# Designing a minibinder for a Methylobacterium phage tail protein

The target is a phage tail protein from Methylobacterium, or possibly one domain of it: MAEFDIKGVTYRSGKMVGLTQIHVLRRAAPVIKPLFSGMATGMTPDVAGAIIEGLGELPDEKMNYILDHTLAVVEMKQDDQRWAKIKSTNGMAFMFDEIGRNGLLMLTISAYVLYDNYYPLFLEAPLLFSGGGQFQLPN

The starting design is an 88-residue minibinder: MTKEELEEFVKKFNSAEEMLNYIREIYAKVDKGEDLSDEEQARFLAVFFALIMKHAPELSDEEFEEAIDLGYDIIMAMIKQKKEEAKQ

The site spans two largely helical stretches of the target. One, from Leu19 to Ser37, mixes hydrophobic residues with His23, Arg26 and Lys33. The other is rich in leucine and phenylalanine, running through Phe122 and Phe129 to a loop carrying Phe135 and Leu137. The binder meets them mainly with its third and fourth helices.

The structures and binding outcomes here are all predictions, with no experimental affinity data behind them. Each candidate is built from the parent sequence, meaning the best design so far, and compared with it.

## The connecting loop and the fourth helix

The first candidate changes Ser60 to Tyr in the loop between the binder's third and fourth helices, where the serine only grazes the target's Lys33. The variant's affinity is estimated to be far lower than the parent's, and it is discarded. No reliable bound structure emerges. A serine just before a helix often caps it with a hydrogen bond, so tyrosine may disturb the binder's own shape.

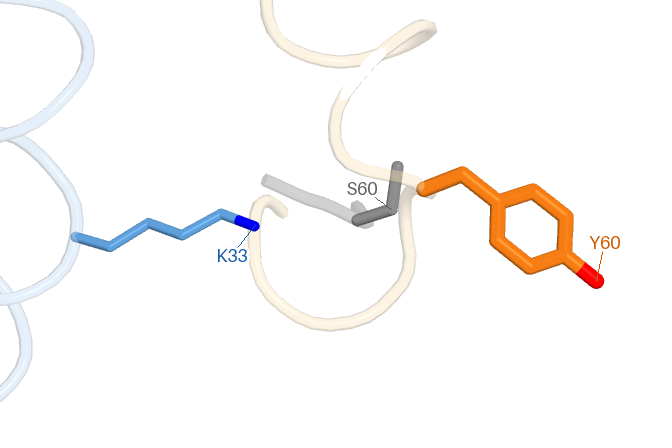
Ser60 to Tyr beside the target's Lys33, with the old side chain in gray, the new one in orange and target residues in blue. Only one of the repeated predictions is pictured each time, with dashes for its possible hydrogen bonds; a bond that most other predictions lack is treated as absent in the text.

Next comes Met76 to Phe in the fourth helix, where the methionine rests against the target's His23. The substitution is predicted to leave a weaker binder, so methionine stays. The model cannot place this variant with confidence. A rigid ring may simply fit less easily than a chain that bends to follow the surface.

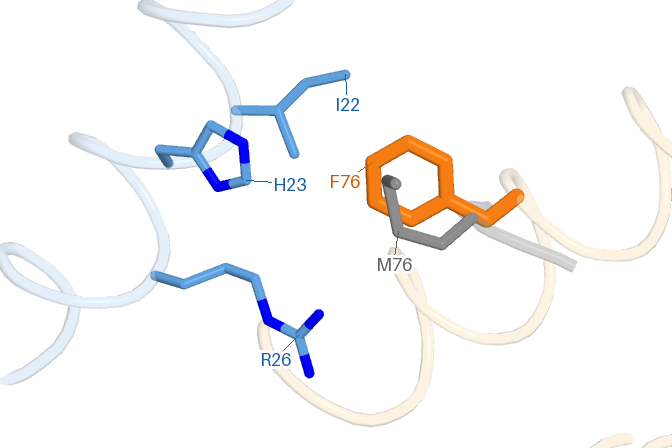
Met76 to Phe, with the target's Ile22, His23 and Arg26.

Earlier in the same helix, Glu65 lies against the target's Pro30, and this candidate changes Glu65 to Val. The variant behaves as an improved binder in the predictions and becomes the parent sequence. Valine keeps the Pro30 contact and adds the target's Ala29. Neither offers a charge to pair with, so a compact nonpolar side chain probably suits them better than a carboxylate.

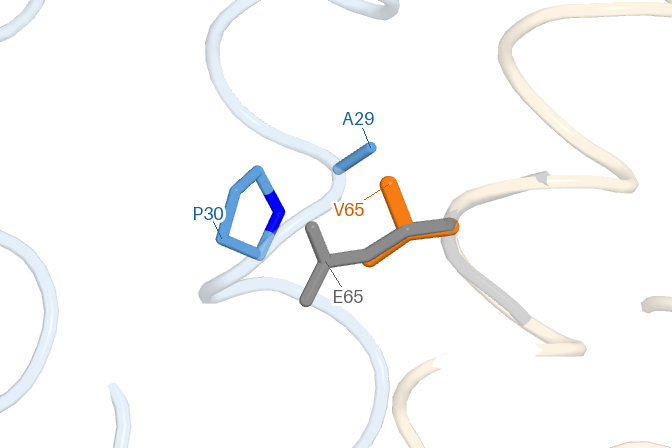
Glu65 to Val, with the target's Ala29 and Pro30.

## The contacts with the target's Phe122 and Phe36

In the binder's third helix, Phe48 presses against the target's Phe122. Here the substitution is Phe48 to Leu. Placed in the parent, it seems unfavorable to predicted binding and is dropped. Leucine makes no lasting contact with the target, and the binder's Val65 also loses touch with Ala29. Hydrophobicity alone appears insufficient here: the position likely needs the ring's reach.

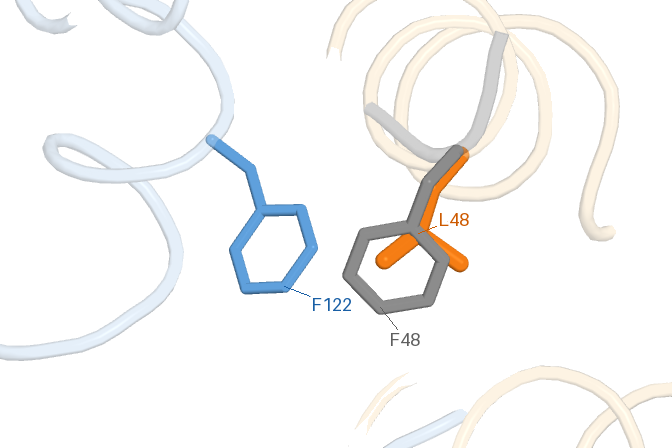
Phe48 to Leu, with the target's Phe122.

The following candidate pairs Phe64 to Asn with Val65 to Tyr in the fourth helix. Phe64 nestles among the target's Ile32, Lys33 and Phe36, while Val65 covers Ala29 and Pro30. Estimated affinity falls far below the parent's, and neither substitution is kept. The complex has no dependable arrangement. Asparagine could strip away hydrophobic packing and tyrosine could crowd its neighbors, but this candidate cannot separate those effects.

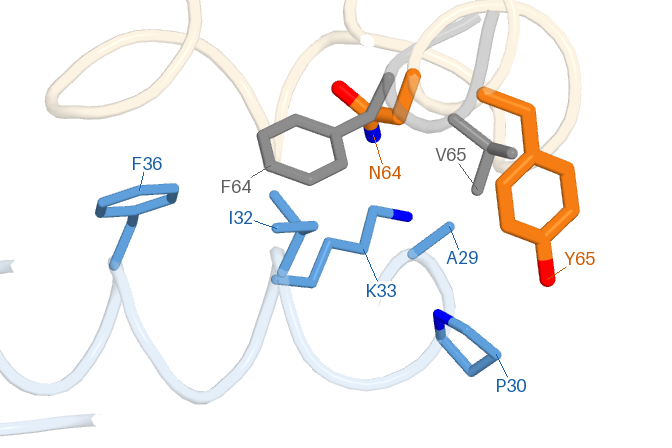
Phe64 to Asn and Val65 to Tyr, with the target's Ala29, Pro30, Ile32, Lys33 and Phe36.

## The face toward the target's Ile22 and Arg26

Another pair combines Asp38 to Glu with Tyr72 to Asp. Asp38, in the third helix, just brushes the target's Gly133 and Gln134. Tyr72, in the fourth, lies against the target's Ile22, His23 and Arg26 and hydrogen-bonds to His23. Together the substitutions yield a stronger predicted binder, and both enter the parent sequence.

Glu38 has no consistent target contact. Asp72 gives up His23, still touches Ile22 and Arg26, and hydrogen-bonds to the Arg26 backbone. Elsewhere, the binder's Ile75 and Met76 reach Ile22 and its Ala46 reaches Phe129, while its Lys82 loses Leu137. A small acidic residue may let the helix settle closer to this positively charged patch, though the gain belongs to the pair.

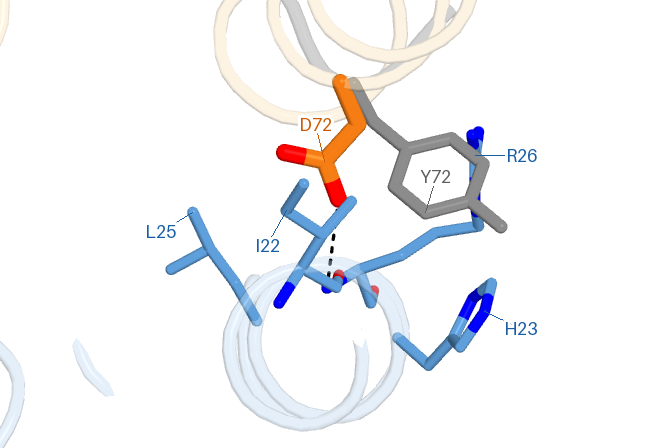
Tyr72 to Asp, with the target's Ile22, His23, Leu25 and Arg26.

## Around the target's Phe36

Near the end of the third helix, the binder's Ala56 sits against the target's Phe36. This candidate changes Ala56 to Gly. It is modelled as a compromised binder, so alanine remains. Glycine only skims the target's Lys33, and although the binder's Pro57 picks up Phe36, its Phe64 loses Ile32. The missing methyl group and a more flexible backbone may loosen this corner.

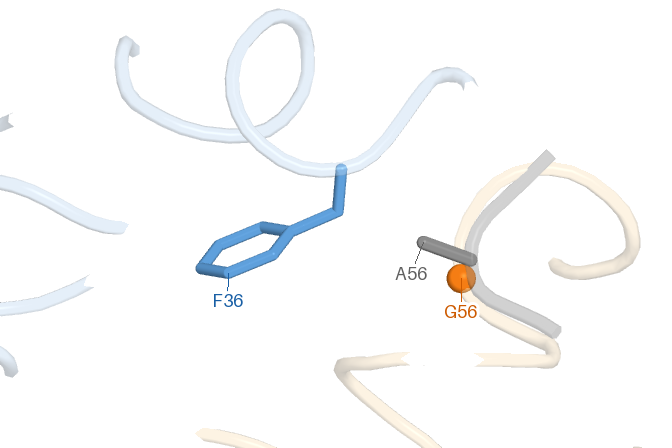
Ala56 to Gly, with the target's Phe36.

Phe64 to Tyr adds a hydroxyl to the binder ring that contacts the target's Ile32, Lys33 and Phe36. It appears highly unfavorable to predicted binding and is rejected. The prediction offers no trustworthy pose. One plausible explanation is a close-fitting, nonpolar niche with neither room nor a hydrogen-bonding partner for the hydroxyl.

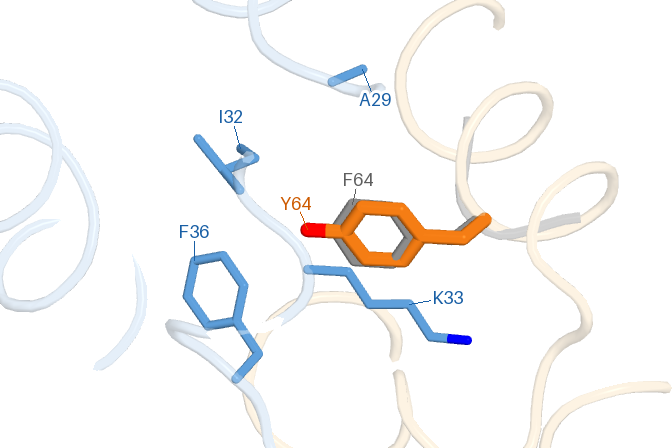
Phe64 to Tyr, with the variant laid onto the earlier design's pose beside the target's Ala29, Ile32, Lys33 and Phe36.

Ile52, in the binder's third helix, touches both Phe36 and Phe122, linking the two stretches of the target. The next substitution is Ile52 to Arg. Affinity is estimated to be much lower than the parent's, and isoleucine stays. How this variant would dock is unresolved, but burying a long, charged side chain between aromatic rings probably costs too much in lost hydration and fit.

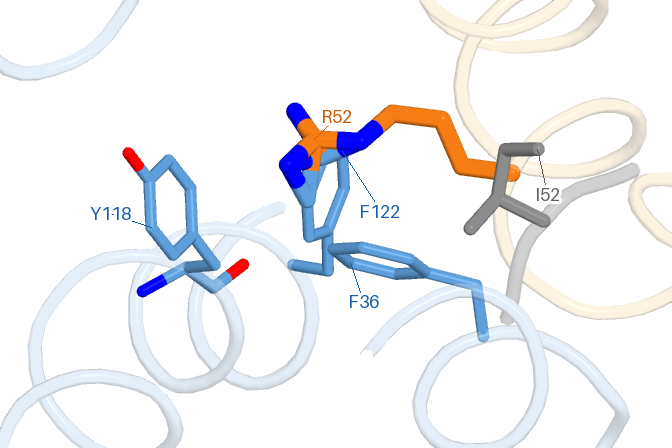
Ile52 to Arg, with the target's Phe36, Tyr118 and Phe122.

## Along the target's Ile22 to Pro30

This candidate makes Val65 to Glu and Asp72 to Tyr, restoring the starting residues at both positions. In the parent, Val65 contacts the target's Ala29 and Pro30, and Asp72 contacts Ile22 and Arg26, with a hydrogen bond to the latter's backbone. The result is expected to be a weaker binder and is not carried forward.

Glu65 touches both of valine's partners, so valine's earlier advantage probably reflects its chemistry more than its reach. Tyr72 regains its hydrogen bond to His23, while the binder's Ile75 loses Ile22. That fits the idea of tyrosine holding the helix away, although the glutamate could account for the decline.

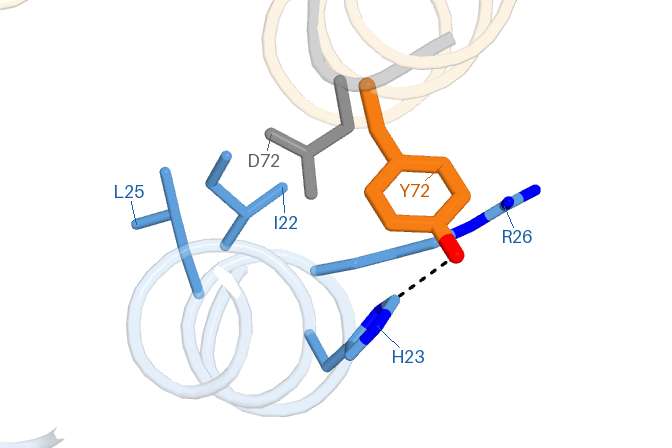
Asp72 to Tyr, with the target's Ile22, His23, Leu25 and Arg26.

## The first helix

Lys3 to Gln removes a charge near the binder's N-terminus, where the lysine makes only glancing contact with the target's Pro126. The variant is predicted to behave about like the parent, which is retained. Glutamine touches Pro126 just as lightly, and the binder's distant Lys82 regains Leu137. This peripheral position seems to have little use for the charge.

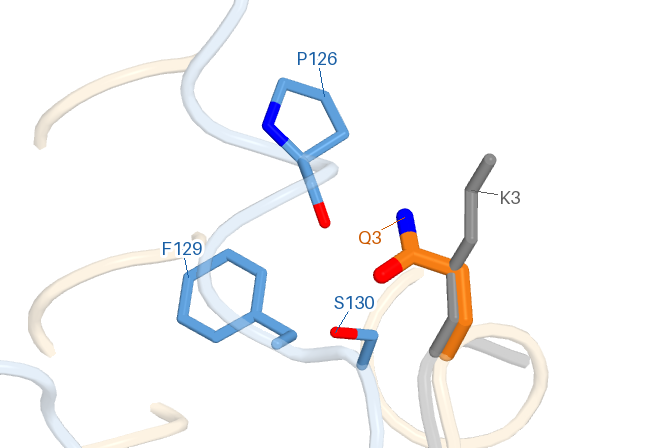
Lys3 to Gln, with the target's Pro126, Phe129 and Ser130.

## The middle and tip of the fourth helix

The binder's Ile68 fits against the target's Leu25 and Ala29, and the substitution here is Ile68 to Thr. In the parent it seems strongly unfavorable to modelled binding, so it is set aside. No convincing complex is predicted. Threonine keeps isoleucine's branching but is shorter and polar, which likely leaves a gap and puts a hydroxyl against nonpolar neighbors.

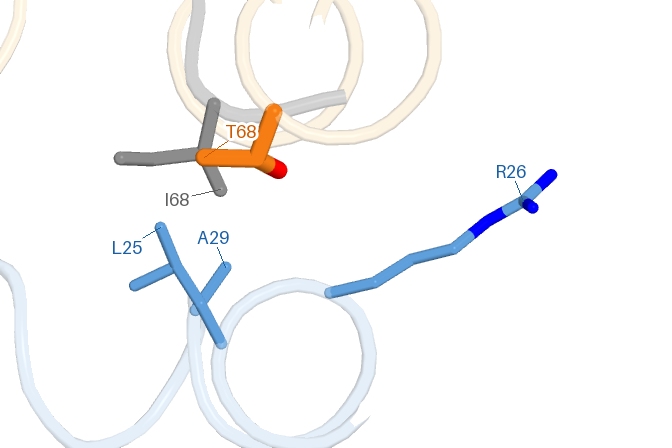
Ile68 to Thr, with the target's Leu25, Arg26 and Ala29.

Next door, the binder's Asp69 forms a salt bridge with the target's Arg26. Asp69 to Glu keeps the charge and lengthens the side chain. Its affinity is estimated to be higher than the parent's, and it becomes the new parent sequence. The salt bridge gives way to a hydrogen bond from the binder's backbone to Arg26, and the binder's Ala46 loses Phe129. These contacts do not clearly explain the gain, though glutamate's greater preference for helices may help.

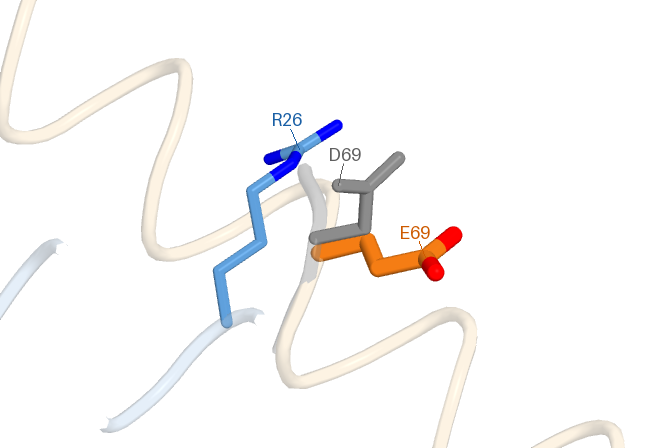
Asp69 to Glu, with the target's Arg26.

Lys83 to Glu reverses a charge near the tip of the helix, where the lysine scarcely reaches the target's Leu137. The substitution leaves a roughly equally good predicted binder, and the parent is unchanged. Glutamate has no persistent target contact, and the binder's Met76 loses Leu19. Position 83 is probably exposed enough to take either charge.

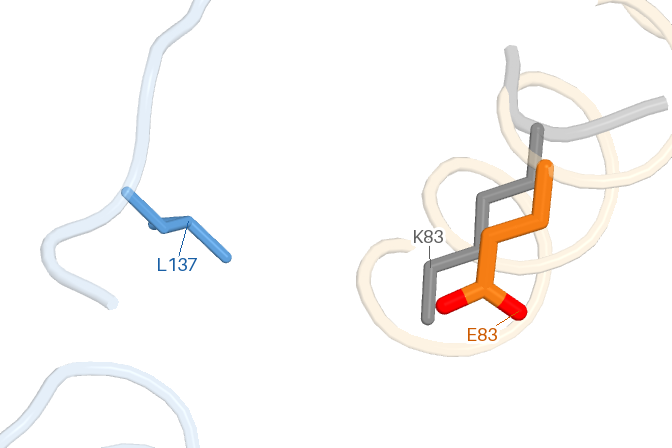
Lys83 to Glu, with the target's Leu137.

## The target's aromatic patch

In the third helix, the binder's Met53 spreads across the target's Phe36, Tyr119, Phe122 and Leu123. Met53 to Gly removes that side chain entirely. The variant behaves as an improved binder in the model and takes over as the parent sequence. Glycine only grazes Phe36, Phe122 and Leu123, while the binder's Met76 gains contact with His23. The contacts alone do not account for this result. Methionine may have been crowding the patch, so that removing it lets the binder seat better.

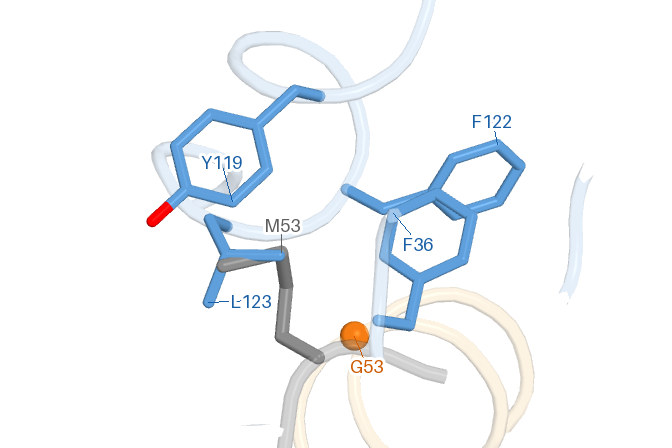
Met53 to Gly, with the target's Phe36, Tyr119, Phe122 and Leu123.

Phe64 to Leu puts an aliphatic side chain in place of the binder ring lying against the target's Ile32, Lys33 and Phe36. It seems very unfavorable to predicted binding, and phenylalanine stays. The bound arrangement is too uncertain to interpret. With leucine and tyrosine each faring badly, as did the pair containing asparagine, the niche likely needs a flat, nonpolar ring of just this size.

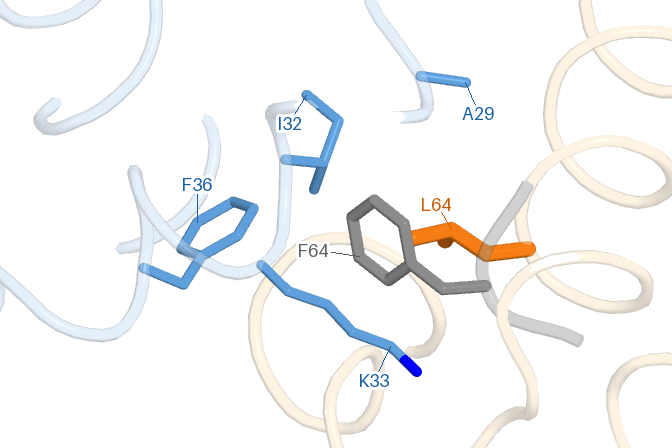
Phe64 to Leu, with the target's Ala29, Ile32, Lys33 and Phe36.

## What this target wants from a binder

The best design overall carries Asp38 to Glu, Met53 to Gly, Glu65 to Val, Asp69 to Glu and Tyr72 to Asp. It is predicted to bind far better than the starting design, with a confidently modelled interface.

Its sequence is: MTKEELEEFVKKFNSAEEMLNYIREIYAKVDKGEDLSEEEQARFLAVFFALIGKHAPELSDEEFVEAIELGDDIIMAMIKQKKEEAKQ

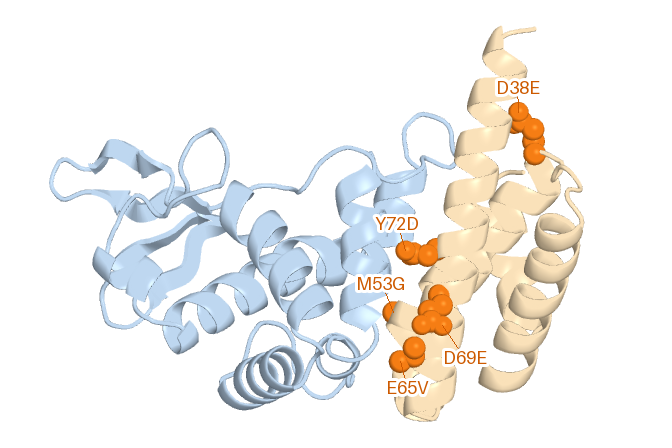
The final complex, with the target in pale blue, the binder in pale orange and side chains that differ from the start as orange spheres.

The predictions favor a precisely fitted hydrophobic center. The binder's Phe64, Ile52 and Ile68 appear most important, covering the target's Leu25, Ala29, Ile32, Phe36 and Phe122. They are supported by a phenylalanine at binder position 48, a small alanine at 56, a compact valine at 65 and a flexible methionine at 76. At 53, glycine is preferred to methionine despite touching less.

Around that center, the favored design meets the target's basic residues with acidic ones. The binder's Asp61 forms a salt bridge with Lys33 and its Asp73 with Arg26, though neither was varied. Glu69 and Asp72 also contact Arg26, with Asp72 tested only in paired substitutions. Positions 3 and 83, at the edges, tolerate the polar replacements tried.

The predictions argue against charge or polarity at binder positions 52 and 68, departing from phenylalanine at 64, trimming 48 or 56, and placing aromatic rings at 60 or 76. They favor side chains sized to their part of the target, even where that means giving up contacts.